# Side-chain substitutions in a nanobody directed at SsgA

The starting design was a nanobody of 113 residues, modelled against the sporulation protein SsgA from Frankiaceae.

Target sequence: MTIRHDCVAAELTVRLVQPGGPPLPLAARIRYEQDDPFAVTVDFHTGPDSMVTWTFARDLLRDGVDAPSGEGDVQVWPAKLGGGPVSLEVSSPSGHALFELPRQKVVAFLERTYAAVPLDTESRHFDVEAFLSTLTGLGPEG

Starting design: DVQLVESGGGLVQPGGSLRLSCAASESLSSIKIVAWYRQGPGEQRELVAVISGLGVTSYADSVKGRFTISRDNAKNMVYLLMSNLRPEDTAVYYCNRSPNGPWGQGTQVTVSS

In silico complex, binder last:
Amino acid sequence: MTIRHDCVAAELTVRLVQPGGPPLPLAARIRYEQDDPFAVTVDFHTGPDSMVTWTFARDLLRDGVDAPSGEGDVQVWPAKLGGGPVSLEVSSPSGHALFELPRQKVVAFLERTYAAVPLDTESRHFDVEAFLSTLTGLGPEG
Amino acid sequence: DVQLVESGGGLVQPGGSLRLSCAASESLSSIKIVAWYRQGPGEQRELVAVISGLGVTSYADSVKGRFTISRDNAKNMVYLLMSNLRPEDTAVYYCNRSPNGPWGQGTQVTVSS
Repeated sequence: MTIRHDCVAAELTVRLVQPGGPPLPLAARIRYEQDDPFAVTVDFHTGPDSMVTWTFARDLLRDGVDAPSGEGDVQVWPAKLGGGPVSLEVSSPSGHALFELPRQKVVAFLERTYAAVPLDTESRHFDVEAFLSTLTGLGPEG
Repeated sequence: DVQLVESGGGLVQPGGSLRLSCAASESLSSIKIVAWYRQGPGEQRELVAVISGLGVTSYADSVKGRFTISRDNAKNMVYLLMSNLRPEDTAVYYCNRSPNGPWGQGTQVTVSS
């Protein structure tokens, strides 16, 4: 039996915001893996055999629940100031998209991730020697 | 980090208009989310309007239909056009990318008859 004991996940119905039309509901899955403790991932099911995946900072999502938070390609903010859905805007060279995520599900997901790996303890789950080996391999290039 | 400087505040009569400016100290070629906040006398700072890097906007219910946030990336500017101003809009207005600071000095808007 294979058990994913290091993963927090939740299934969401998100809304893809469309110009001039009603929002399109999409199935999505948000997940957090303890061996990548600074990041969250959202898988968007865009069709029968089609899925688009975005990975970004856990603290970016946390901060975006109640106030604007953004790094380049990923921006998060409350869609209705004062308690509506969570807006997630993503950009890539191939396009951009705006999603609305259900606030209660995002908050509950985040609470579960912080129960598993509390704030300011993330580095205890991070493989420092593997990370430093990556830097050593890249350092002579600079 | 990009430093943001507010300007354009002033004294205005009820029903009047003002345009606030938020000037970035560095290029906004990296598209960033920006928001306007305000803090009235004796009140906590509150979020007023948001504009995403791609120009998507959100507003507090108290200002929706009266305020318009916009951005001009070529000029490294974000604006807040305030119309039909009311005495309760009196506040120091701040622009920022994060609720955690650092905060600029803000720009005072006073709506008084």

All structures and outcomes described here came from computational predictions of the interface, and none was measured. Residues are numbered sequentially along each chain, without an antibody numbering scheme, and every substitution was made in the binder.

The nanobody sat across several target strands and their adjoining loops. Its Ile33, in CDR1, and Val50, Ser52 and Val56, in CDR2, surrounded target Trp77, while Leu54 lay against target Glu89 and His96. Framework residue Leu47 rested on target Pro68 and Leu81, and Pro99 of CDR3 touched target Ala67.

## Serine 58 to leucine

Applied to the starting design, this substitution yielded a looser predicted binder. Ser58, in CDR2, had hydrogen-bonded to target Trp77 and the backbone of Ala79. Leucine is larger and lacks a hydroxyl, so it may have fitted poorly, although the variant could not be placed reliably enough to tell. The starting design remained the working design.

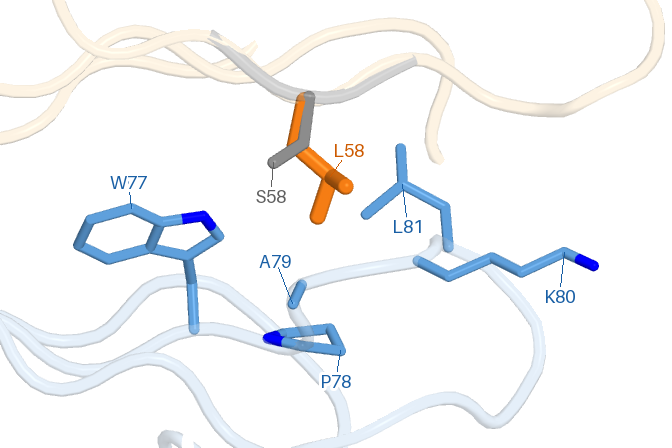
Serine 58 to leucine, overlaid on the earlier pose near target Trp77 to Leu81, with the old side chain gray, the new one orange and target residues blue. Throughout, dashed lines are the polar contacts of just the one model drawn; some don't hold up in repeat predictions, and the text doesn't count them.

## Valine 50 to isoleucine, leucine 54 to methionine and tyrosine 59 to methionine

The predicted interface was far better than that of the working design. Ile50 kept the valine's contacts with target Pro68 and Trp77 and also reached Pro78 and Leu81. Met54 added packing against target Leu98 and a backbone hydrogen bond to Glu89. Position 59 only grazed target Leu81 with either side chain, and Ser58 lost its bond to Trp77. Fuller hydrophobic coverage plausibly explained the gain, though no single substitution could be credited. All three were carried forward.

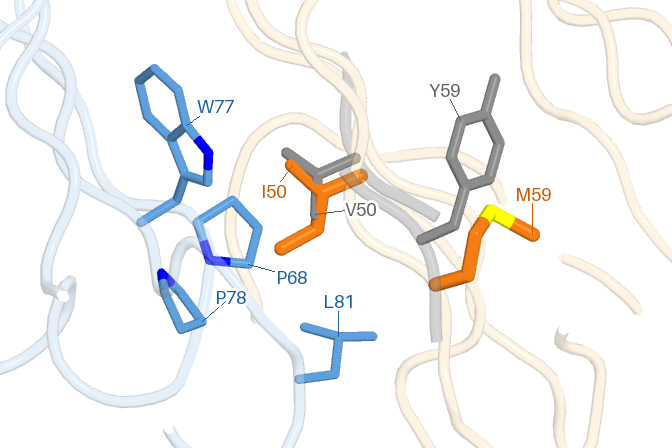
Valine 50 to isoleucine and tyrosine 59 to methionine, with target Pro68, Trp77, Pro78 and Leu81.

## Isoleucine 33 to phenylalanine, serine 52 to asparagine and glycine 53 to aspartate

This variant was predicted to associate far less readily than the working design, and was set aside. Phe33 touched the same residues as the isoleucine, while Asn52 kept a hydrogen bond to target Glu89 but no longer lay against Trp77. Asp53 put a negative charge beside Glu89, a likely source of repulsion. The binder also lost the backbone bond from Met54 to Glu89 and a salt bridge from Lys32 to target Asp73.

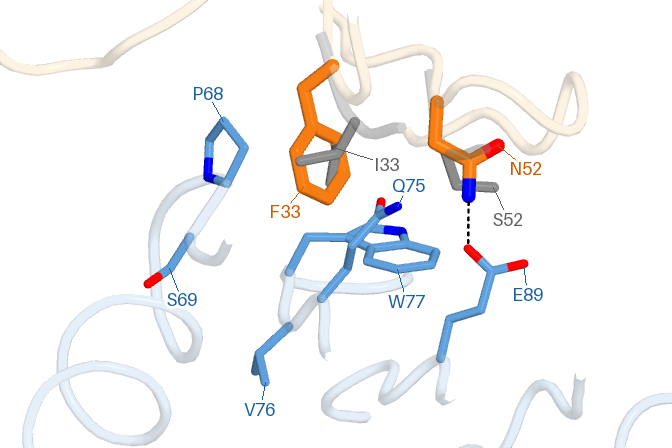
Isoleucine 33 to phenylalanine and serine 52 to asparagine, with target Pro68, Gln75, Trp77 and Glu89.

## Serine 58 to threonine, methionine 59 to tyrosine and glycine 101 to serine

The prediction pointed to a large affinity gain. Thr58 kept a hydrogen bond to the backbone of target Ala79, regained the one to Trp77 and extended its packing to Lys80 and Leu81, as might suit a hydroxyl accompanied by a methyl group. The restored Tyr59 remained peripheral, and Ser101 in CDR3 made no stable contact in this model. Elsewhere, binder Asn100 gained a hydrogen bond to target Asp63, so the benefit may have been distributed. This became the working design.

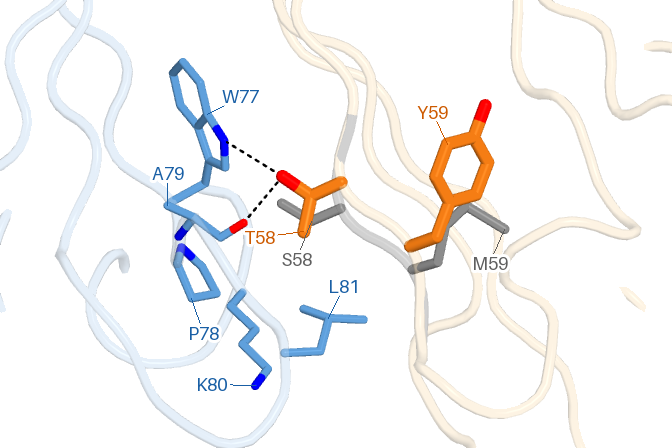
Serine 58 to threonine and methionine 59 to tyrosine, with target Trp77 to Leu81.

## Lysine 32 to arginine, serine 52 to threonine and serine 98 to alanine

Together these substitutions produced a much looser predicted binder and were not kept. Lys32, in CDR1, had formed a salt bridge with target Asp73 and a hydrogen bond to the backbone of Gly72; arginine exchanged both for a salt bridge with Glu89. Thr52 lost the serine's bond to Glu89, and binder residues 33 and 53 lost backbone bonds to target Gln75. Position 98 stayed marginal, suggesting that the cost lay in the disturbed polar network.

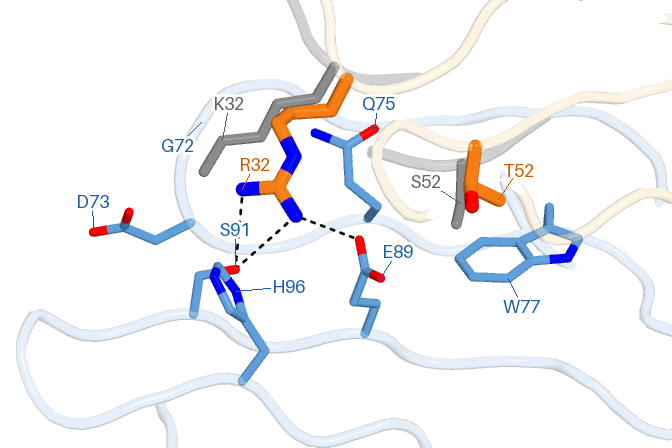
Lysine 32 to arginine and serine 52 to threonine, with target Gly72, Asp73, Gln75 and Glu89.

## Isoleucine 33 to arginine

The modelled interface was better than that of the working design. Arg33 preserved the isoleucine's packing against target Pro68, Gln75 and Trp77 and its backbone bond to Gln75, while adding hydrogen bonds to the backbone of Ser69, Gly70 and Val76. Arginine appeared to suit the site because its aliphatic stem could cover nonpolar surface while its guanidinium group reached backbone carbonyls. The substitution was adopted, although binder Lys32 lost its links to target Gly72 and Asp73.

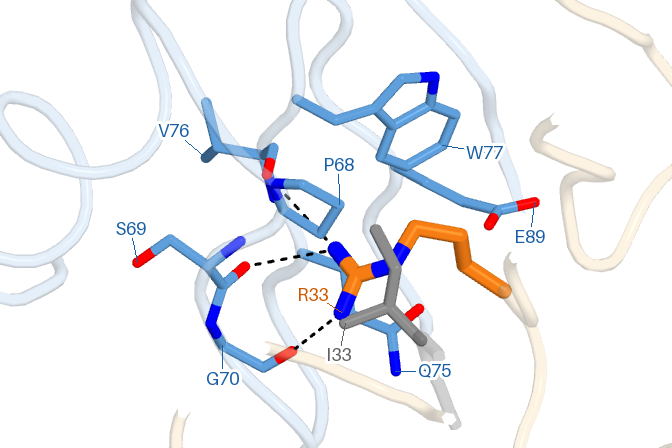
Isoleucine 33 to arginine, with target Pro68 to Gly70 and Gln75 to Trp77.

## Arginine 33 to aspartate, serine 52 to arginine and glycine 53 to serine

This variant was expected to associate much less readily, and no dependable pose emerged. Aspartate lacks the reach and hydrogen-bond donors of Arg33, and an arginine may have been too large for the place Ser52 held against target Trp77. Gly53, whose backbone had bonded to target Glu89, also acquired a side chain. The working design was retained.

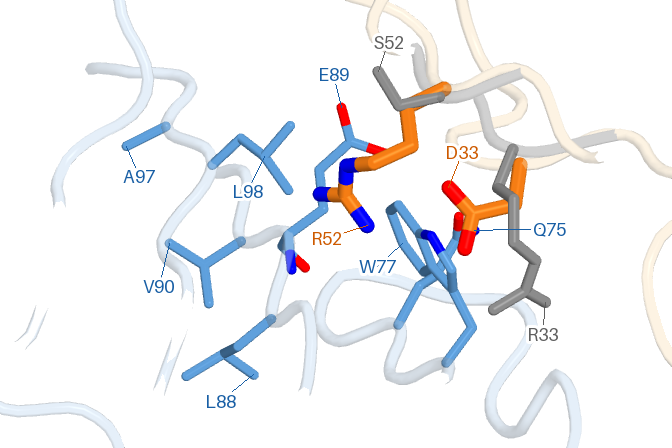
Arginine 33 to aspartate and serine 52 to arginine, overlaid on the earlier pose near target Gln75, Trp77 and Glu89.

## Arginine 33 to tryptophan, arginine 97 to lysine and serine 98 to leucine

A large affinity loss was predicted, with the binder's position uncertain, and the set was discarded. In the working design, Arg97 of CDR3 formed a salt bridge with target Glu71, and Ser98 hydrogen-bonded to the same residue. Lysine kept the charge, but leucine could not supply the hydrogen bond, and tryptophan was unlikely to reproduce the backbone contacts of Arg33.

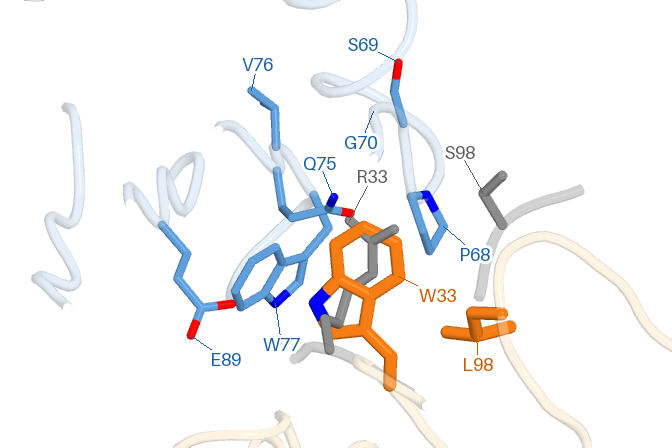
Arginine 33 to tryptophan and serine 98 to leucine, with target Pro68 to Gly70 and Gln75 to Trp77.

## Isoleucine 50 to tyrosine, serine 52 to lysine and arginine 97 to glutamine

These substitutions gave a far weaker predicted binder and were dropped. Ile50 and Ser52 had both rested on target Trp77, where two larger side chains may have caused crowding, and glutamine removed the charge that paired Arg97 with target Glu71. Without a reliable pose, both explanations remained conjectural.

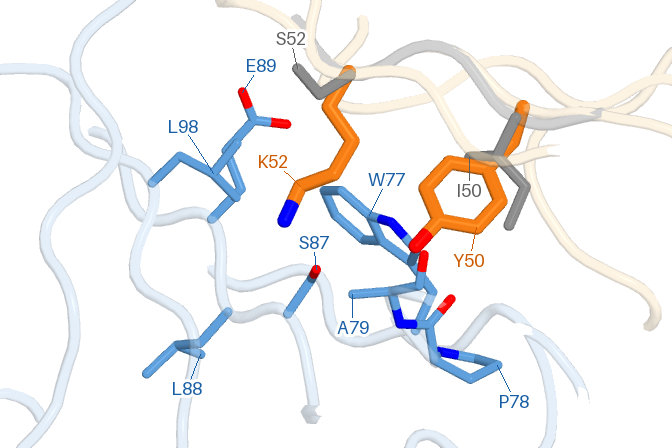
Isoleucine 50 to tyrosine and serine 52 to lysine, overlaid on the earlier pose near target Trp77, Ala79 and Glu89.

## Lysine 32 to arginine, serine 52 to threonine and serine 98 to leucine

The computed interface was far worse, its geometry was unresolved, and the working design stood. The substitutions affected the hydrogen bonds from Lys32 to target Ser91 and from Ser98 to Glu71, as well as the contact of Ser52 with Trp77. Arg32 and Thr52 had now appeared together in two unfavorable designs, which cast suspicion on the pair without separating them.

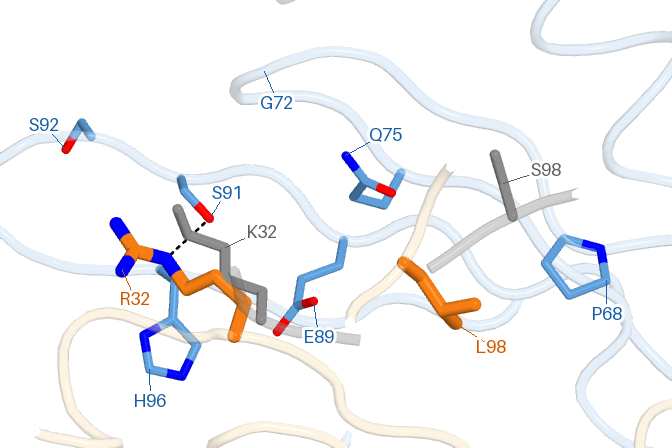
Lysine 32 to arginine and serine 98 to leucine, with target Pro68, Gln75, Glu89 and Ser91.

## Serine 98 to alanine

This variant was predicted to associate about as readily as the working design, which was kept. Ala98 still lay against target Pro68 but lost the serine's packing and hydrogen bond with Glu71. The hydroxyl therefore seemed dispensable, perhaps because binder Arg97 and Ser101 also engaged Glu71 in the working design.

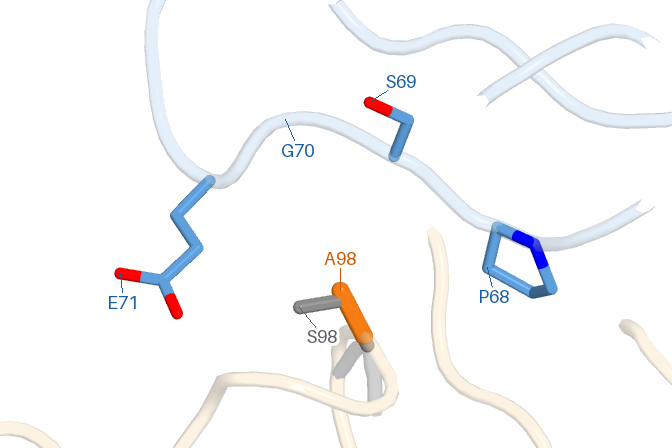
Serine 98 to alanine, with target Pro68 to Glu71.

## Glycine 53 to glutamine, serine 98 to arginine and serine 101 to proline

The models indicated a large affinity loss, and none of the three was retained. Gln53 added contacts with target Ser91 and His96, while Arg98 gained a salt bridge with Glu71 but left Pro68. Binder Lys32 traded its bond to target Ser91 for a salt bridge with Asp73. Proline, lacking both a hydroxyl and a backbone NH, lost the bonds that Ser101 had made to Glu71. This may have outweighed the new contacts, but it was not tested alone.

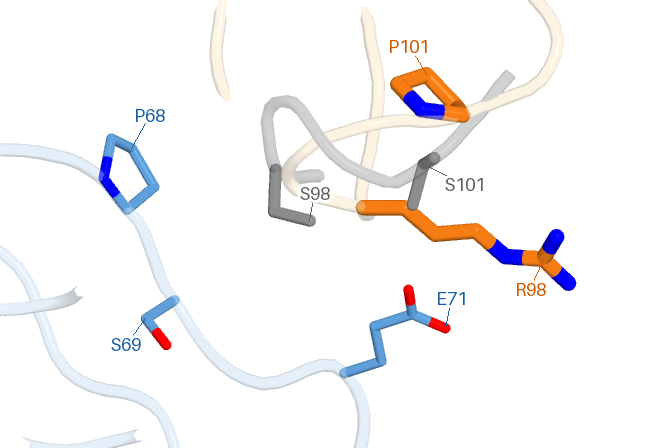
Serine 98 to arginine and serine 101 to proline, with target Pro68, Ser69 and Glu71.

## Arginine 33 to leucine

Applied alone, this substitution yielded a much looser predicted binder, so arginine stayed. Leu33 still covered target Pro68, Gln75 and Trp77, but the hydrogen bonds to Ser69, Gly70, Val76 and Gln75 disappeared, as did the backbone bond from binder Ile31 to Gln75. Extra packing by Ile50 did not compensate. The result supported the inference that arginine's advantage lay in its polar head.

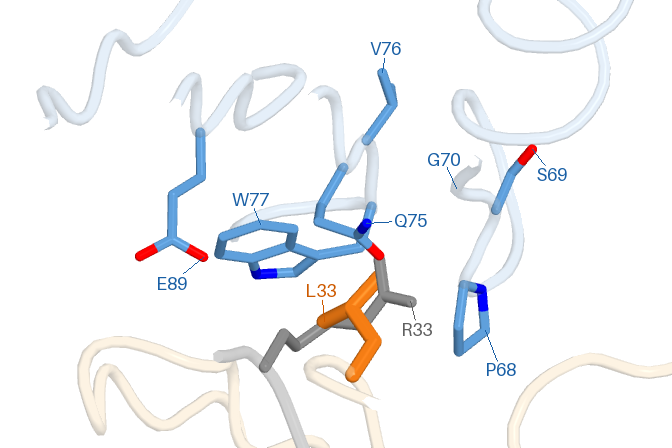
Arginine 33 to leucine, with target Pro68 to Gly70 and Gln75 to Trp77.

## Threonine 58 to valine

The predicted interface was about equal to that of the working design, and threonine was retained. Valine, which has nearly the same shape, lost the hydrogen bond to the backbone of target Ala79 but kept the packing against Ala79 and Lys80 and added Leu81. Given the earlier result with leucine, compact size appeared to matter more here than the hydroxyl.

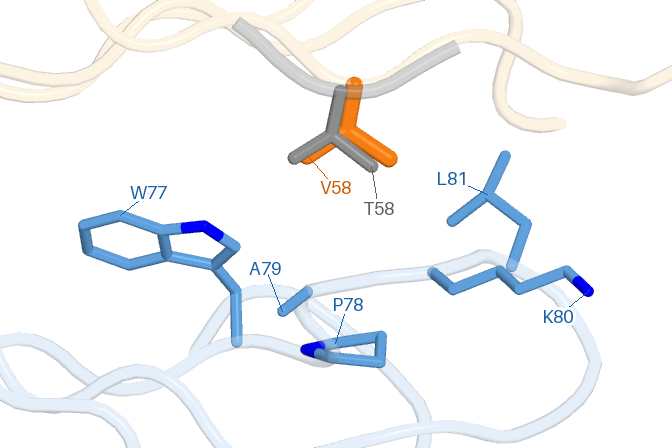
Threonine 58 to valine, with target Trp77 to Leu81.

## Serine 52 to arginine, glycine 53 to histidine and threonine 58 to isoleucine

This variant was expected to associate far less readily and was not pursued. All three substitutions enlarged small CDR2 residues that had lain against target Trp77, Glu89 and Ala79, respectively. Crowding was a plausible cause, but the binder could not be positioned with confidence.

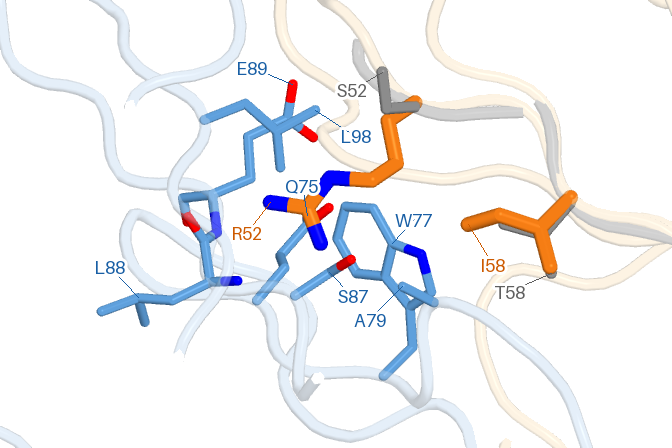
Serine 52 to arginine and threonine 58 to isoleucine, overlaid on the earlier pose near target Trp77, Ala79 and Glu89.

## Arginine 33 to tyrosine, serine 98 to lysine and serine 101 to isoleucine

A large loss of affinity was computed, with no trustworthy pose, and the working design was unchanged. Tyrosine's single hydroxyl was unlikely to replace the several backbone bonds of Arg33. Both serines beside target Glu71 also gave way to bulkier residues, and the complementary charge of Lys98 did not rescue the combination.

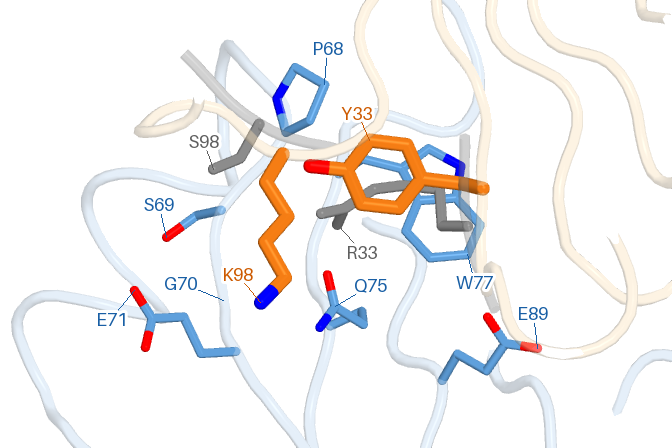
Arginine 33 to tyrosine and serine 98 to lysine, with target Pro68 to Glu71, Gln75 and Trp77.

## Arginine 33 to histidine, threonine 58 to lysine and serine 101 to asparagine

These substitutions produced a far looser predicted binder of uncertain placement and were rejected. Histidine was probably too short to reach the target backbone as Arg33 had. Lys58 introduced a long, positive side chain where threonine had touched target Lys80, and Asn101 replaced a serine bonded to target Glu71. Their separate effects could not be resolved.

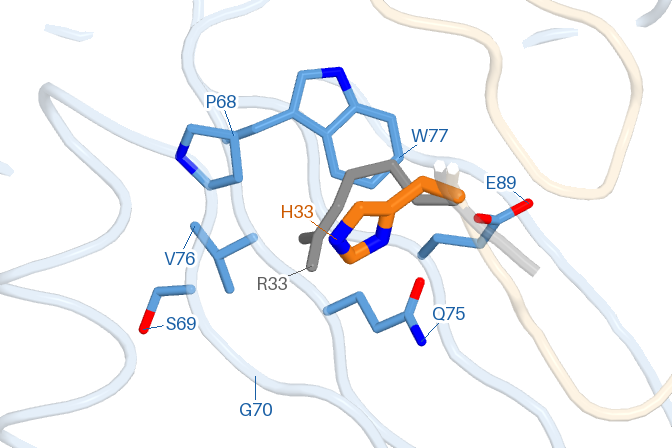
Arginine 33 to histidine, overlaid on the earlier pose near target Pro68 to Gly70 and Gln75 to Trp77.

## The final design and the preferences of the target

The best design overall was the one obtained with isoleucine 33 to arginine. It also carried valine 50 to isoleucine, leucine 54 to methionine, serine 58 to threonine and glycine 101 to serine. Its interface was modelled with confidence and predicted to be far better than that of the starting design.

Final design: DVQLVESGGGLVQPGGSLRLSCAASESLSSIKRVAWYRQGPGEQRELVAIISGMGVTTYADSVKGRFTISRDNAKNMVYLLMSNLRPEDTAVYYCNRSPNSPWGQGTQVTVSS

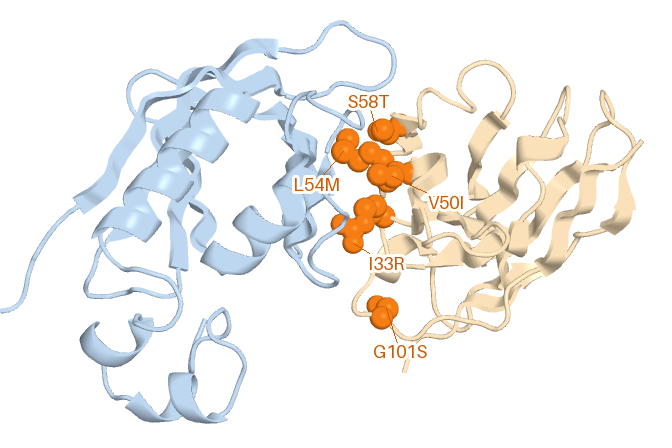
The whole final complex, with the target pale blue, the binder pale orange and side chains that differ from the start as orange spheres.

The predictions most clearly favored arginine at binder position 33, where it lay across target Pro68, Gln75 and Trp77 and bonded to the surrounding backbone. They also favored a compact residue, threonine or valine, at 58 beside target Ala79 and Lys80. With support only from combined substitutions, they favored isoleucine at 50 against target Trp77, methionine at 54 against His96 and Leu98, and the retention of Lys32, Ser52 and Gly53. Around target Glu71, the preferred arrangement was Arg97 and Ser101, with either serine or alanine at 98.

The predictions argued against replacing Arg33 or putting leucine at 58. Less directly, they argued against enlarging positions 52, 53, 98 and 101, and against placing like charges beside target Glu89 or Lys80.